# Designing a minibinder against invasion protein IalB

The target was invasion protein IalB from Hyphomicrobiales, possibly a single domain of it.

Target sequence: MGKYRRIIHPFENWTLICDENLKTRRKVCNISQSFTDEAGTQVFSWSLAANVDGKPFMILRAPAAVGAGSKISLKLAGMEHDVDIDVKACDTLVCIGYQPVGPMLRQQIVKETTARVSYSVNSDQIISIDAPFKGLAAALSAIK

Its binding site lay mostly on strands, with a hydrophobic patch (Phe57, Ile59, Ile96, Tyr98) among charged residues (Arg6, Asp53, Lys55, Arg61, Asp91). The binder had 63 residues and served as the first working design.

Starting binder: MIIKFKVNDKEYSVELPDEDLEVLRMIIFPLKDEDGKEYVYVEVSAKDSYGETGLYPFFIEIK

The two are predicted to dock like this:
């Protein structure tokens, strides 16, 4: 019977989560940030994770009310235009999209800026969240 | 625990780290990296034997 250990390490604004195989000592990690409303309901979450080739992605989660076929918008510091992220799939709780981590996102992480995340629920209601990158670089450095 | 599923008539699987996990939800969709290489992304929400819910992401090369 294989056994895994989940390691949870908090950083500023971000949490490093790793699953370690106790036999092989291999770890698979992701780093996440979540936001809740006053009732404790998640209004946004995103994670940095790498595929098997080591290429990093941001995985973004908005409430299910956003709906399939919608977009999550990122306003990033120093960029003239928002990055629009298509919702790829929804379940009963969340709608999910993704963004490969390229040079512009790497600059945001290094410079510790704040992204403004926006999405629409019910066509005339815009929700905006300020999501700081501060702490993500430190969490990344902690992955061996 | 191995979970099998199909995307575009091709079979894929993911292995959860424990056999005791109670799968609550699973989302599956294709995604592309910056070079245009495609993967199947899988995200499993599951409850462990202590009652804690966690997220388990997977990236699988598209067949």
């Amino acid at each position: 019977m294989g056994k895994y250990r989940r390691i949870i390490h908090p950083f500023e604004n971000w949490t490093l989560i790793c699953d370690e195989n106790l036999k092989t000592r291999r770890k698979v990690c992701n780093i996440s940030q979540s936001f809740t409303d006053e009732a404790g309901t998640q209004v946004f979450s995103w994670s940095l994770a790498a595929n098997v080739d080591g290429k990093p992605f941001m995985i973004l989660r908005a409430p299910a009310a956003v709906g399939a076929g919608s977009k999550i918008s990122l306003k990033l510091a120093g960029m003239e235009h928002d990055v629009d992220i298509d919702v790829k799939a929804c379940d009963t709780l969340v709608c999910i999209g993704y963004q490969p981590v390229g040079p512009m996102l790497r600059q945001q992480i290094v410079k510790e800026t704040t992204a403004r995340v926006s999405y629409s629920v019910n066509s005339d209601q815009i929700i905006s969240i300020d999501a700081p990158f501060k702490g993500l670089a430190a969490a990344l450095s902690a992955i061996k | 625990m191995i979970i099998k599923f199909k995307v575009n008539d091709k079979e894929y699987s993911v292995e959860l780290p424990d056999e005791d996990l109670e799968v609550l939800r699973m989302i599956i969709f294709p995604l592309k990296d910056e070079d245009g290489k495609e993967y199947v992304y899988v995200e499993v929400s599951a409850k462990d034997s202590y009652g804690e819910t966690g997220l388990y992401p997977f990236f699988i090369e598209i067949k």

All structures and binding changes described here were predicted by computation, not observed.

## Trial 1: Phe29Ile, Lys37Arg, Tyr39His, Phe59Tyr

Binder Phe29 lay against target Lys88, Ala89, Ile96 and Tyr98, and Phe59 against Ala49, Ala50, Asn51 and Phe57. Lys37 paired with target Asp53, while Tyr39 hydrogen-bonded to Asn51 and Asp53. Predicted binding was greatly reduced. Those polar bonds vanished and Ile29 reached only target Ile96, so several losses probably added up.

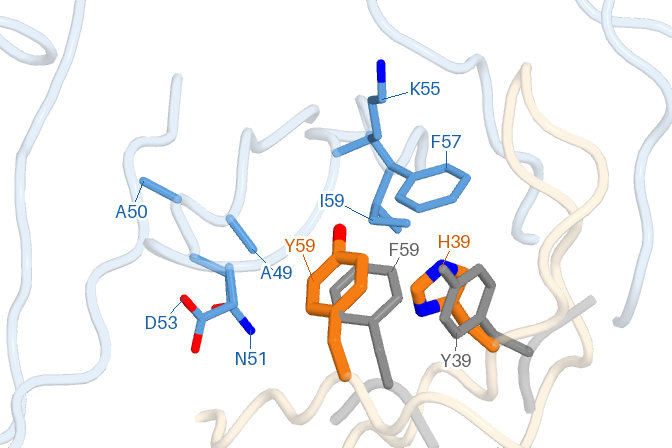
Phe59Tyr and Tyr39His near target Asn51, Asp53 and Phe57, with old side chains gray, new ones orange and target residues blue. Each close-up shows one of several predicted models, with close polar atoms joined by dashes; the discussion ignores those that don't recur across predictions.

## Trial 2: Arg25Asn, Phe29Tyr, Leu31Phe, Tyr56Glu

Binder Arg25 formed a salt bridge with target Asp91. Phe29 and Leu31 flanked target Tyr98, and Tyr56 leaned on Arg6. The set was predicted to be very damaging. No reliable placement emerged, though losing a charge pair while enlarging packed side chains offered a plausible cause.

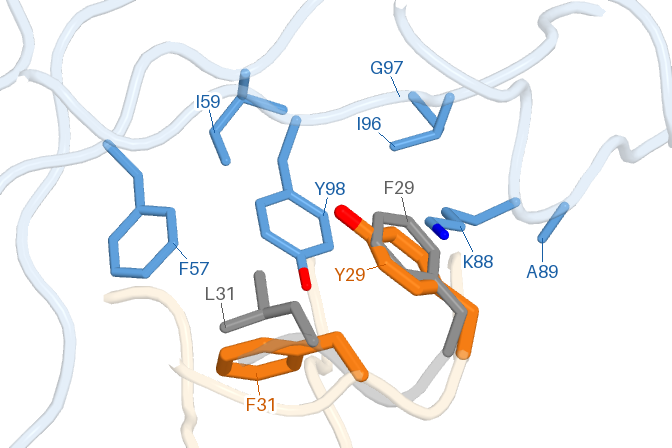
Phe29Tyr and Leu31Phe beside target Phe57, Ile96 and Tyr98.

## Trial 3: Leu31Ile, Lys32Ile, Glu43Phe, Glu61Lys

Binder Leu31 touched target Phe57 and Tyr98, and Lys32 made a backbone hydrogen bond to Tyr98. Glu43 paired with target Arg61, while Glu61 sat near the like-charged Asp53. The variant was far inferior by the score. Its position was uncertain, so any benefit from relieving that repulsion stayed hidden.

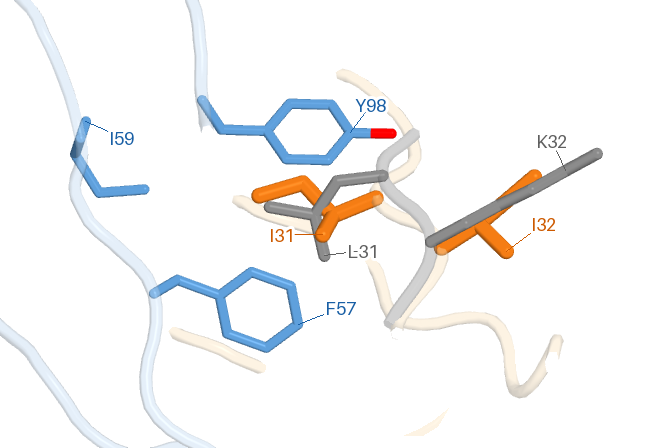
Leu31Ile and Lys32Ile near target Phe57, Ile59 and Tyr98.

## Trial 4: Gly54Glu

Binder Gly54, in a strand, only grazed target Arg6. Predicted binding was essentially unchanged. Glu54 gained a salt bridge to that arginine, perhaps offset by the cost of stripping water from both charges. The substitution was not kept.

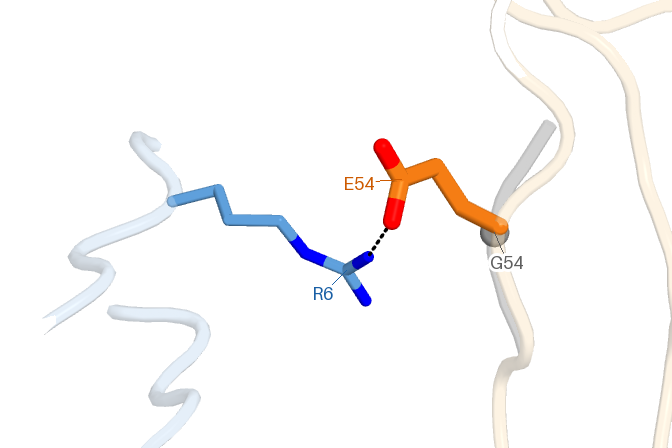
Gly54Glu beside target Arg6.

## Trial 5: Phe29Ile, Leu31Tyr, Tyr56Phe, Phe59Val

Binder Phe29, Leu31 and Phe59 covered the target surface around Phe57 and Tyr98, and Tyr56 met Arg6. These substitutions were expected to hurt badly. The model could not place the binder confidently, suggesting that shape mattered as well as hydrophobicity.

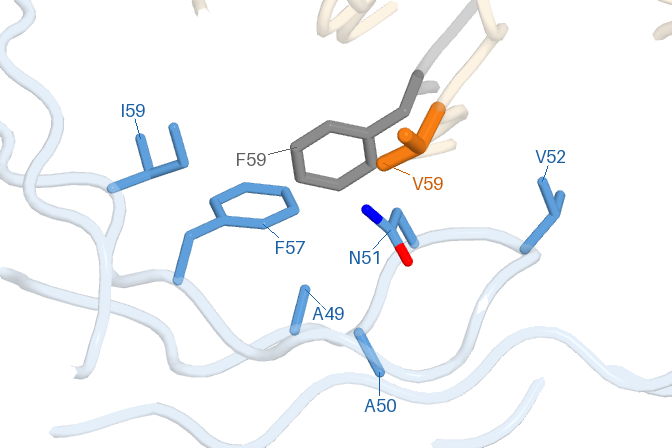
Phe59Val near target Ala49, Ala50, Asn51 and Phe57.

## Trial 6: Tyr39Trp

Binder Tyr39, in a strand, rested on target Asn51 and hydrogen-bonded to it and Asp53. The substitution was predicted to be advantageous and entered the working design. Trp39 spread across target Asn51, Val52 and Asp53. Its broader ring apparently outweighed the lost hydrogen bonds and the loss of binder Asp33's salt bridge to target Lys55.

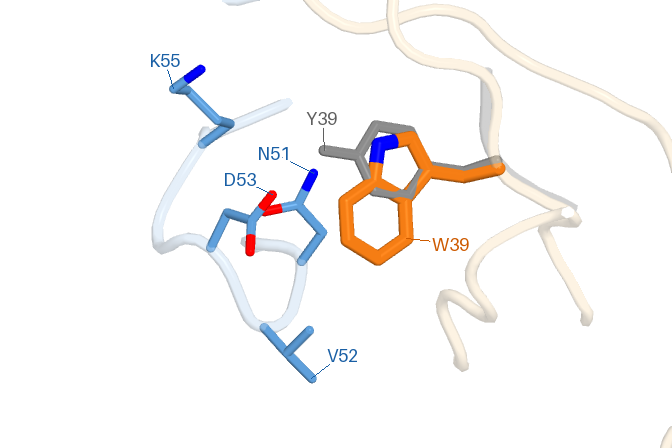
Tyr39Trp against target Asn51, Val52 and Asp53.

## Trial 7: Glu34Asp, Asp35Glu, Glu43Arg, Phe59His

In a binder loop, Glu34 brushed target Pro100 and Asp35 paired with Lys55. Glu43 paired with target Arg61, and Phe59 lay over Ala49 to Asn51 and Phe57. Predicted binding fell sharply. Glu35 kept its bridge, but Arg43 confronted target Arg61 and His59 lost Ala50 and Asn51. Repulsion and poorer packing may both have contributed.

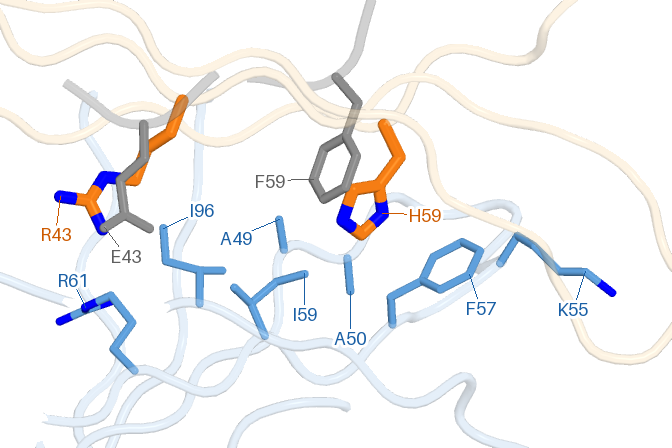
Phe59His and Glu43Arg near target Ala49, Phe57 and Arg61.

## Trial 8: Leu31Val, Glu43Ala, Lys47Glu, Phe58Leu

Binder Leu31 contacted target Phe57 and Tyr98, and Glu43 bridged to Arg61. Lys47 and Phe58 had no stable partners on the target. By the score, this variant was much inferior. Val31 retained both contacts, but Ala43 scarcely reached target Arg61. Leaving that arginine without this polar partner may have been costly, although the other substitutions could have mattered too.

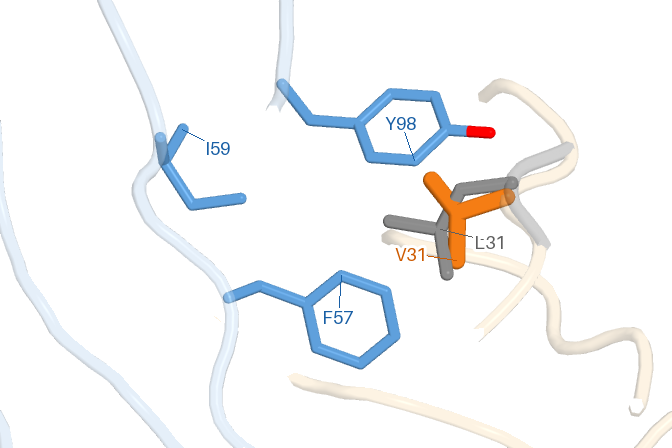
Leu31Val beside target Phe57, Ile59 and Tyr98.

## Trial 9: Lys32Glu

Binder Lys32 held target Tyr98 through a backbone hydrogen bond. The charge reversal was predicted to be tolerated, but was not adopted. Glu32 made the same bond, which probably explains why the side chain mattered little.

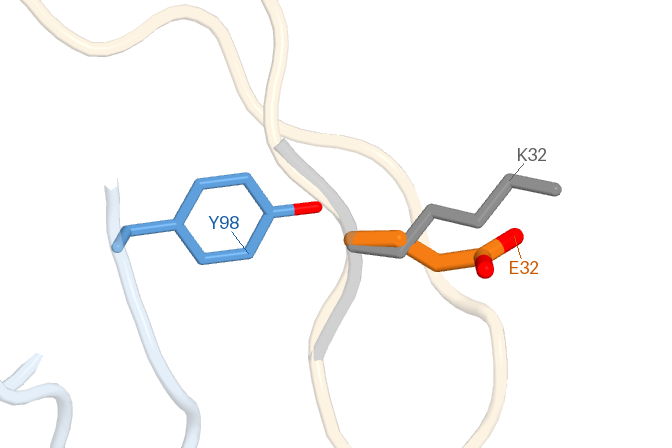
Lys32Glu next to target Tyr98.

## Trial 10: Asp18Ser, Phe29Tyr, Leu31Gly, Tyr56Gln

Binder Asp18 touched target Tyr4, Tyr56 touched Arg6, and Phe29 and Leu31 shared Tyr98. The combination was expected to hurt severely. No dependable complex was obtained. Glycine, which removes a side chain and favors strands poorly, was one possible cause.

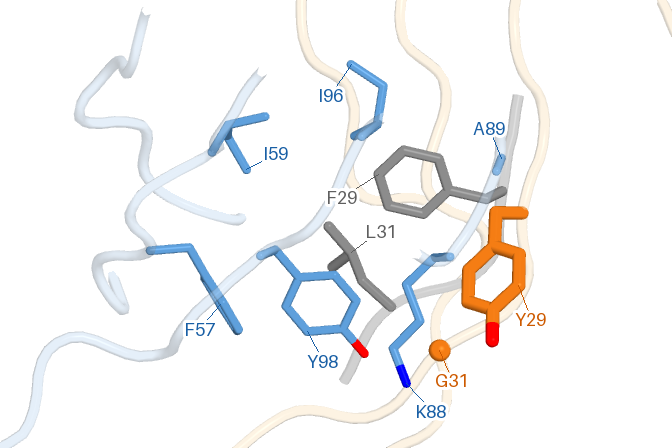
Phe29Tyr and Leu31Gly near target Phe57, Ile96 and Tyr98.

## Trial 11: Arg25Gly, Leu31Trp, Lys32Arg, Gly54Asp

Binder Arg25 bridged to target Asp91, Leu31 and Lys32 engaged Tyr98, and Gly54 skimmed Arg6. Predicted binding was much reduced. The arrangement of the chains remained unresolved, but the missing arginine and crowding by tryptophan were both candidates.

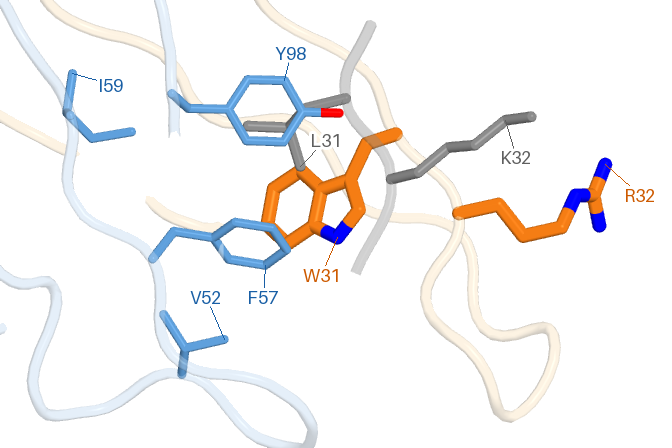
Leu31Trp and Lys32Arg near target Phe57 and Tyr98.

## Trial 12: Pro17Ser, Phe29Lys, Glu43Ser, Tyr56Ala

Binder Pro17, Phe29, Glu43 and Tyr56 contacted target Tyr4, Ile96, Arg61 and Arg6, respectively. Replacing them was predicted to be highly damaging. The binder found no trustworthy position. Lys29 would have brought a charge to a largely hydrophobic spot beside target Lys88, a likely mismatch.

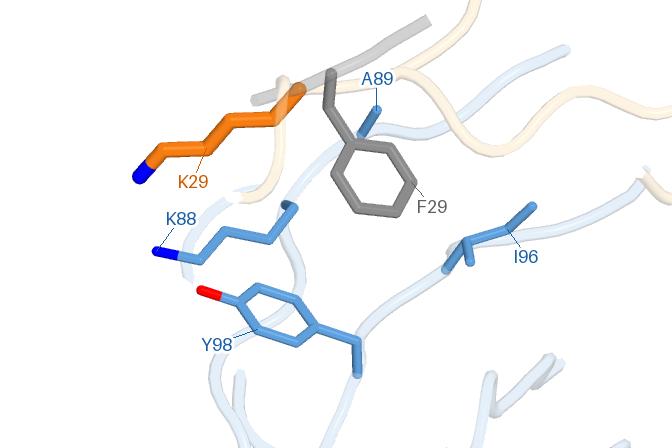
Phe29Lys, overlaid on the earlier design's pose, near target Lys88, Ile96 and Tyr98.

## Trial 13: Pro17Lys, Leu21Ile, Leu31Gln, Lys37Trp

Binder Pro17 touched target Tyr4, Leu31 met Phe57 and Tyr98, and Lys37 paired with Asp53. Leu21 made no lasting target contact. The result was markedly inferior by the score. Its docking was uncertain, though a polar group against aromatic rings and a forfeited salt bridge could both have hurt.

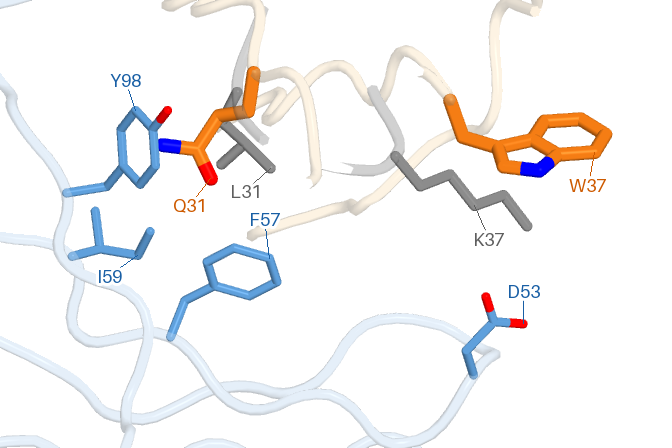
Leu31Gln and Lys37Trp, overlaid on the earlier design's pose, near target Asp53, Phe57 and Tyr98.

## Trial 14: Phe29Ile

Binder Phe29 spanned target Lys88, Ala89, Ile96 and Tyr98. Predicted binding stayed about level, and the working design kept phenylalanine. Ile29 lost only target Tyr98, suggesting that an aliphatic side chain could suffice and that this substitution alone did not explain trials 1 and 5.

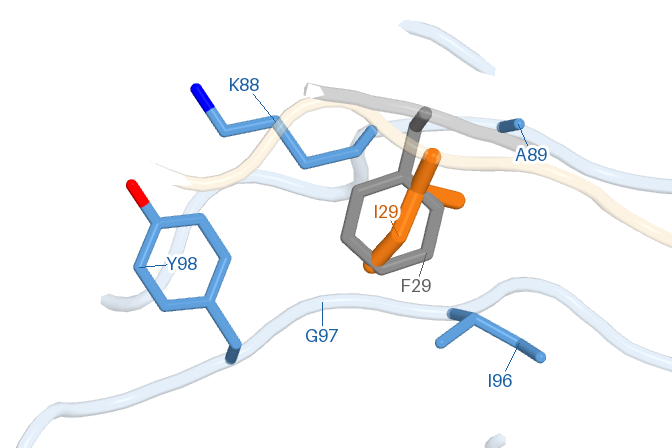
Phe29Ile against target Lys88, Ala89, Ile96 and Tyr98.

## Trial 15: Leu21Phe, Phe29Pro, Asp35Glu, Tyr56Lys

Binder Leu21 had no regular target partner, Phe29 covered target Ile96 and its neighbors, Asp35 paired with Lys55, and Tyr56 met Arg6. The set was expected to hurt substantially. Phe21 reached target Tyr4, Lys56 touched Tyr4, Asp19 and Val28, and Glu35 kept its bridge. Pro29, however, merely grazed target Lys88 and may have distorted its own strand.

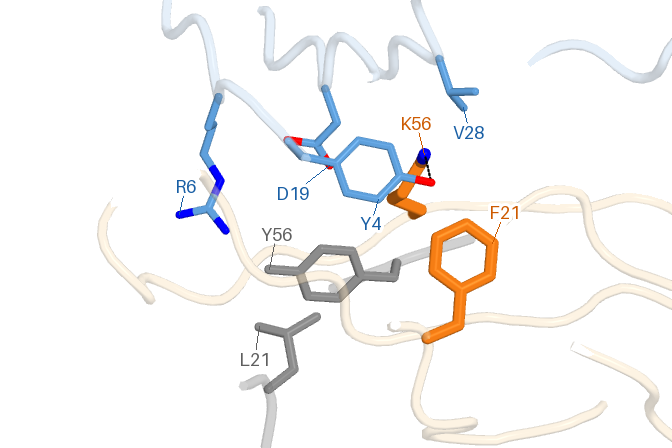
Tyr56Lys and Leu21Phe near target Tyr4, Arg6, Asp19 and Val28.

## Trial 16: Asp18Glu, Arg25Lys, Phe29Leu, Phe59Tyr

Binder Asp18 touched target Tyr4, Arg25 engaged Asp91 and Leu93, Phe29 covered Ile96, and Phe59 lay by Ala49 to Asn51. Predicted binding dropped steeply. Glu18 added target Lys3 and Lys25 kept the salt bridge, but Leu29 retained only Lys88. Tyr59 hydrogen-bonded to the backbone of target Phe57 while losing Ala50 and Asn51. Thinner packing was a likely cause.

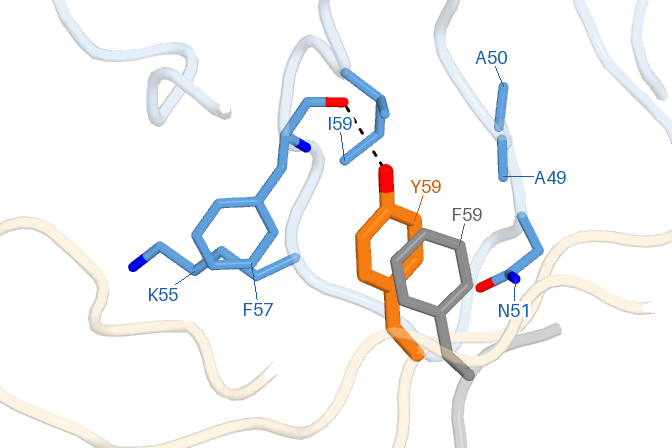
Phe59Tyr near target Ala49, Ala50, Asn51 and Phe57.

## Trial 17: Leu31Val, Glu34Thr, Glu43Ser, Asp48Thr

Binder Leu31 touched target Phe57 and Tyr98, Glu34 skirted the region around Pro100, and Glu43 paired with Arg61. Asp48 had no stable target contact. The variant was superior by the score and became the working design. Val31 kept both partners, Thr34 settled on target Pro100, and Thr48 packed against and hydrogen-bonded to Tyr4. Ser43 and binder Tyr41 both hydrogen-bonded to target Arg61. Trading acids for small polar residues may have improved the fit, but no single substitution could be credited.

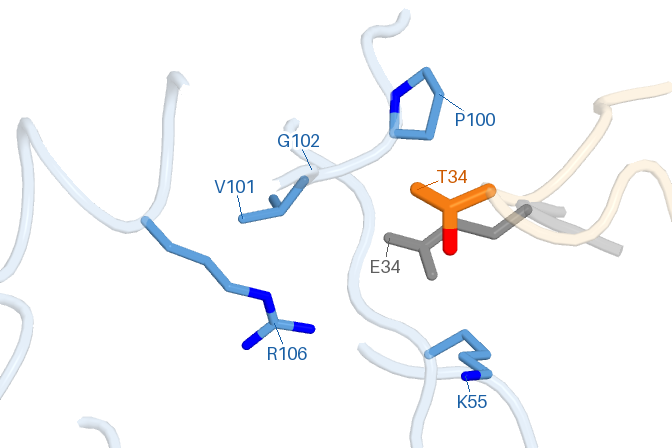
Glu34Thr near target Pro100, Val101 and Gly102.

## What the target wants from a binder

The best design carried Leu31Val, Glu34Thr, Tyr39Trp, Glu43Ser and Asp48Thr. Its predicted binding was far better than at the start, and its interface was modelled with confidence.

Final binder: MIIKFKVNDKEYSVELPDEDLEVLRMIIFPVKDTDGKEWVYVSVSAKTSYGETGLYPFFIEIK

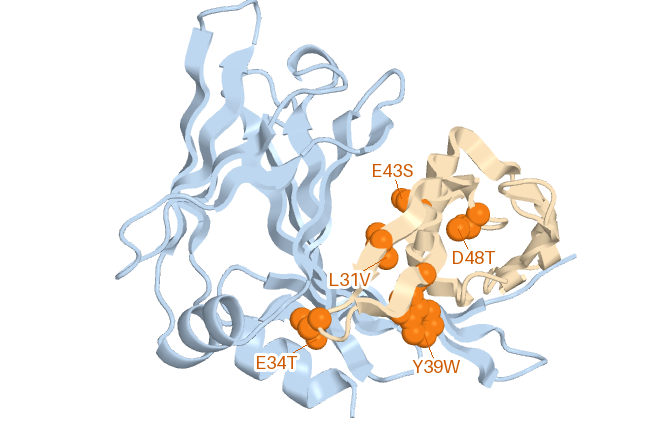
The final complex, with the target pale blue, the binder pale orange and side chains that differ from the start as orange spheres.

The predictions favored hydrophobic binder strands over target Phe57, Ile96 and Tyr98, with phenylalanine or isoleucine at binder position 29, valine or leucine at 31, and phenylalanine at 59. Tryptophan at 39, covering target Asn51 to Asp53, gave the only predicted gain isolated to one substitution.

Around this core, the best model paired binder Arg25, Asp35 and Lys37 with target Asp91, Lys55 and Asp53. It placed binder threonines against target Pro100 and Tyr4, and offered target Arg61 a polar partner at binder position 43, where both glutamate and serine served. Reversing the charge at binder position 32 or adding one at 54 made little predicted difference.

The predictions argued against proline or lysine at binder position 29, glycine, glutamine or aromatic residues at 31, replacing Phe59, and a positive charge facing target Arg61. These warnings remain tentative, because each came from trials that changed several residues together.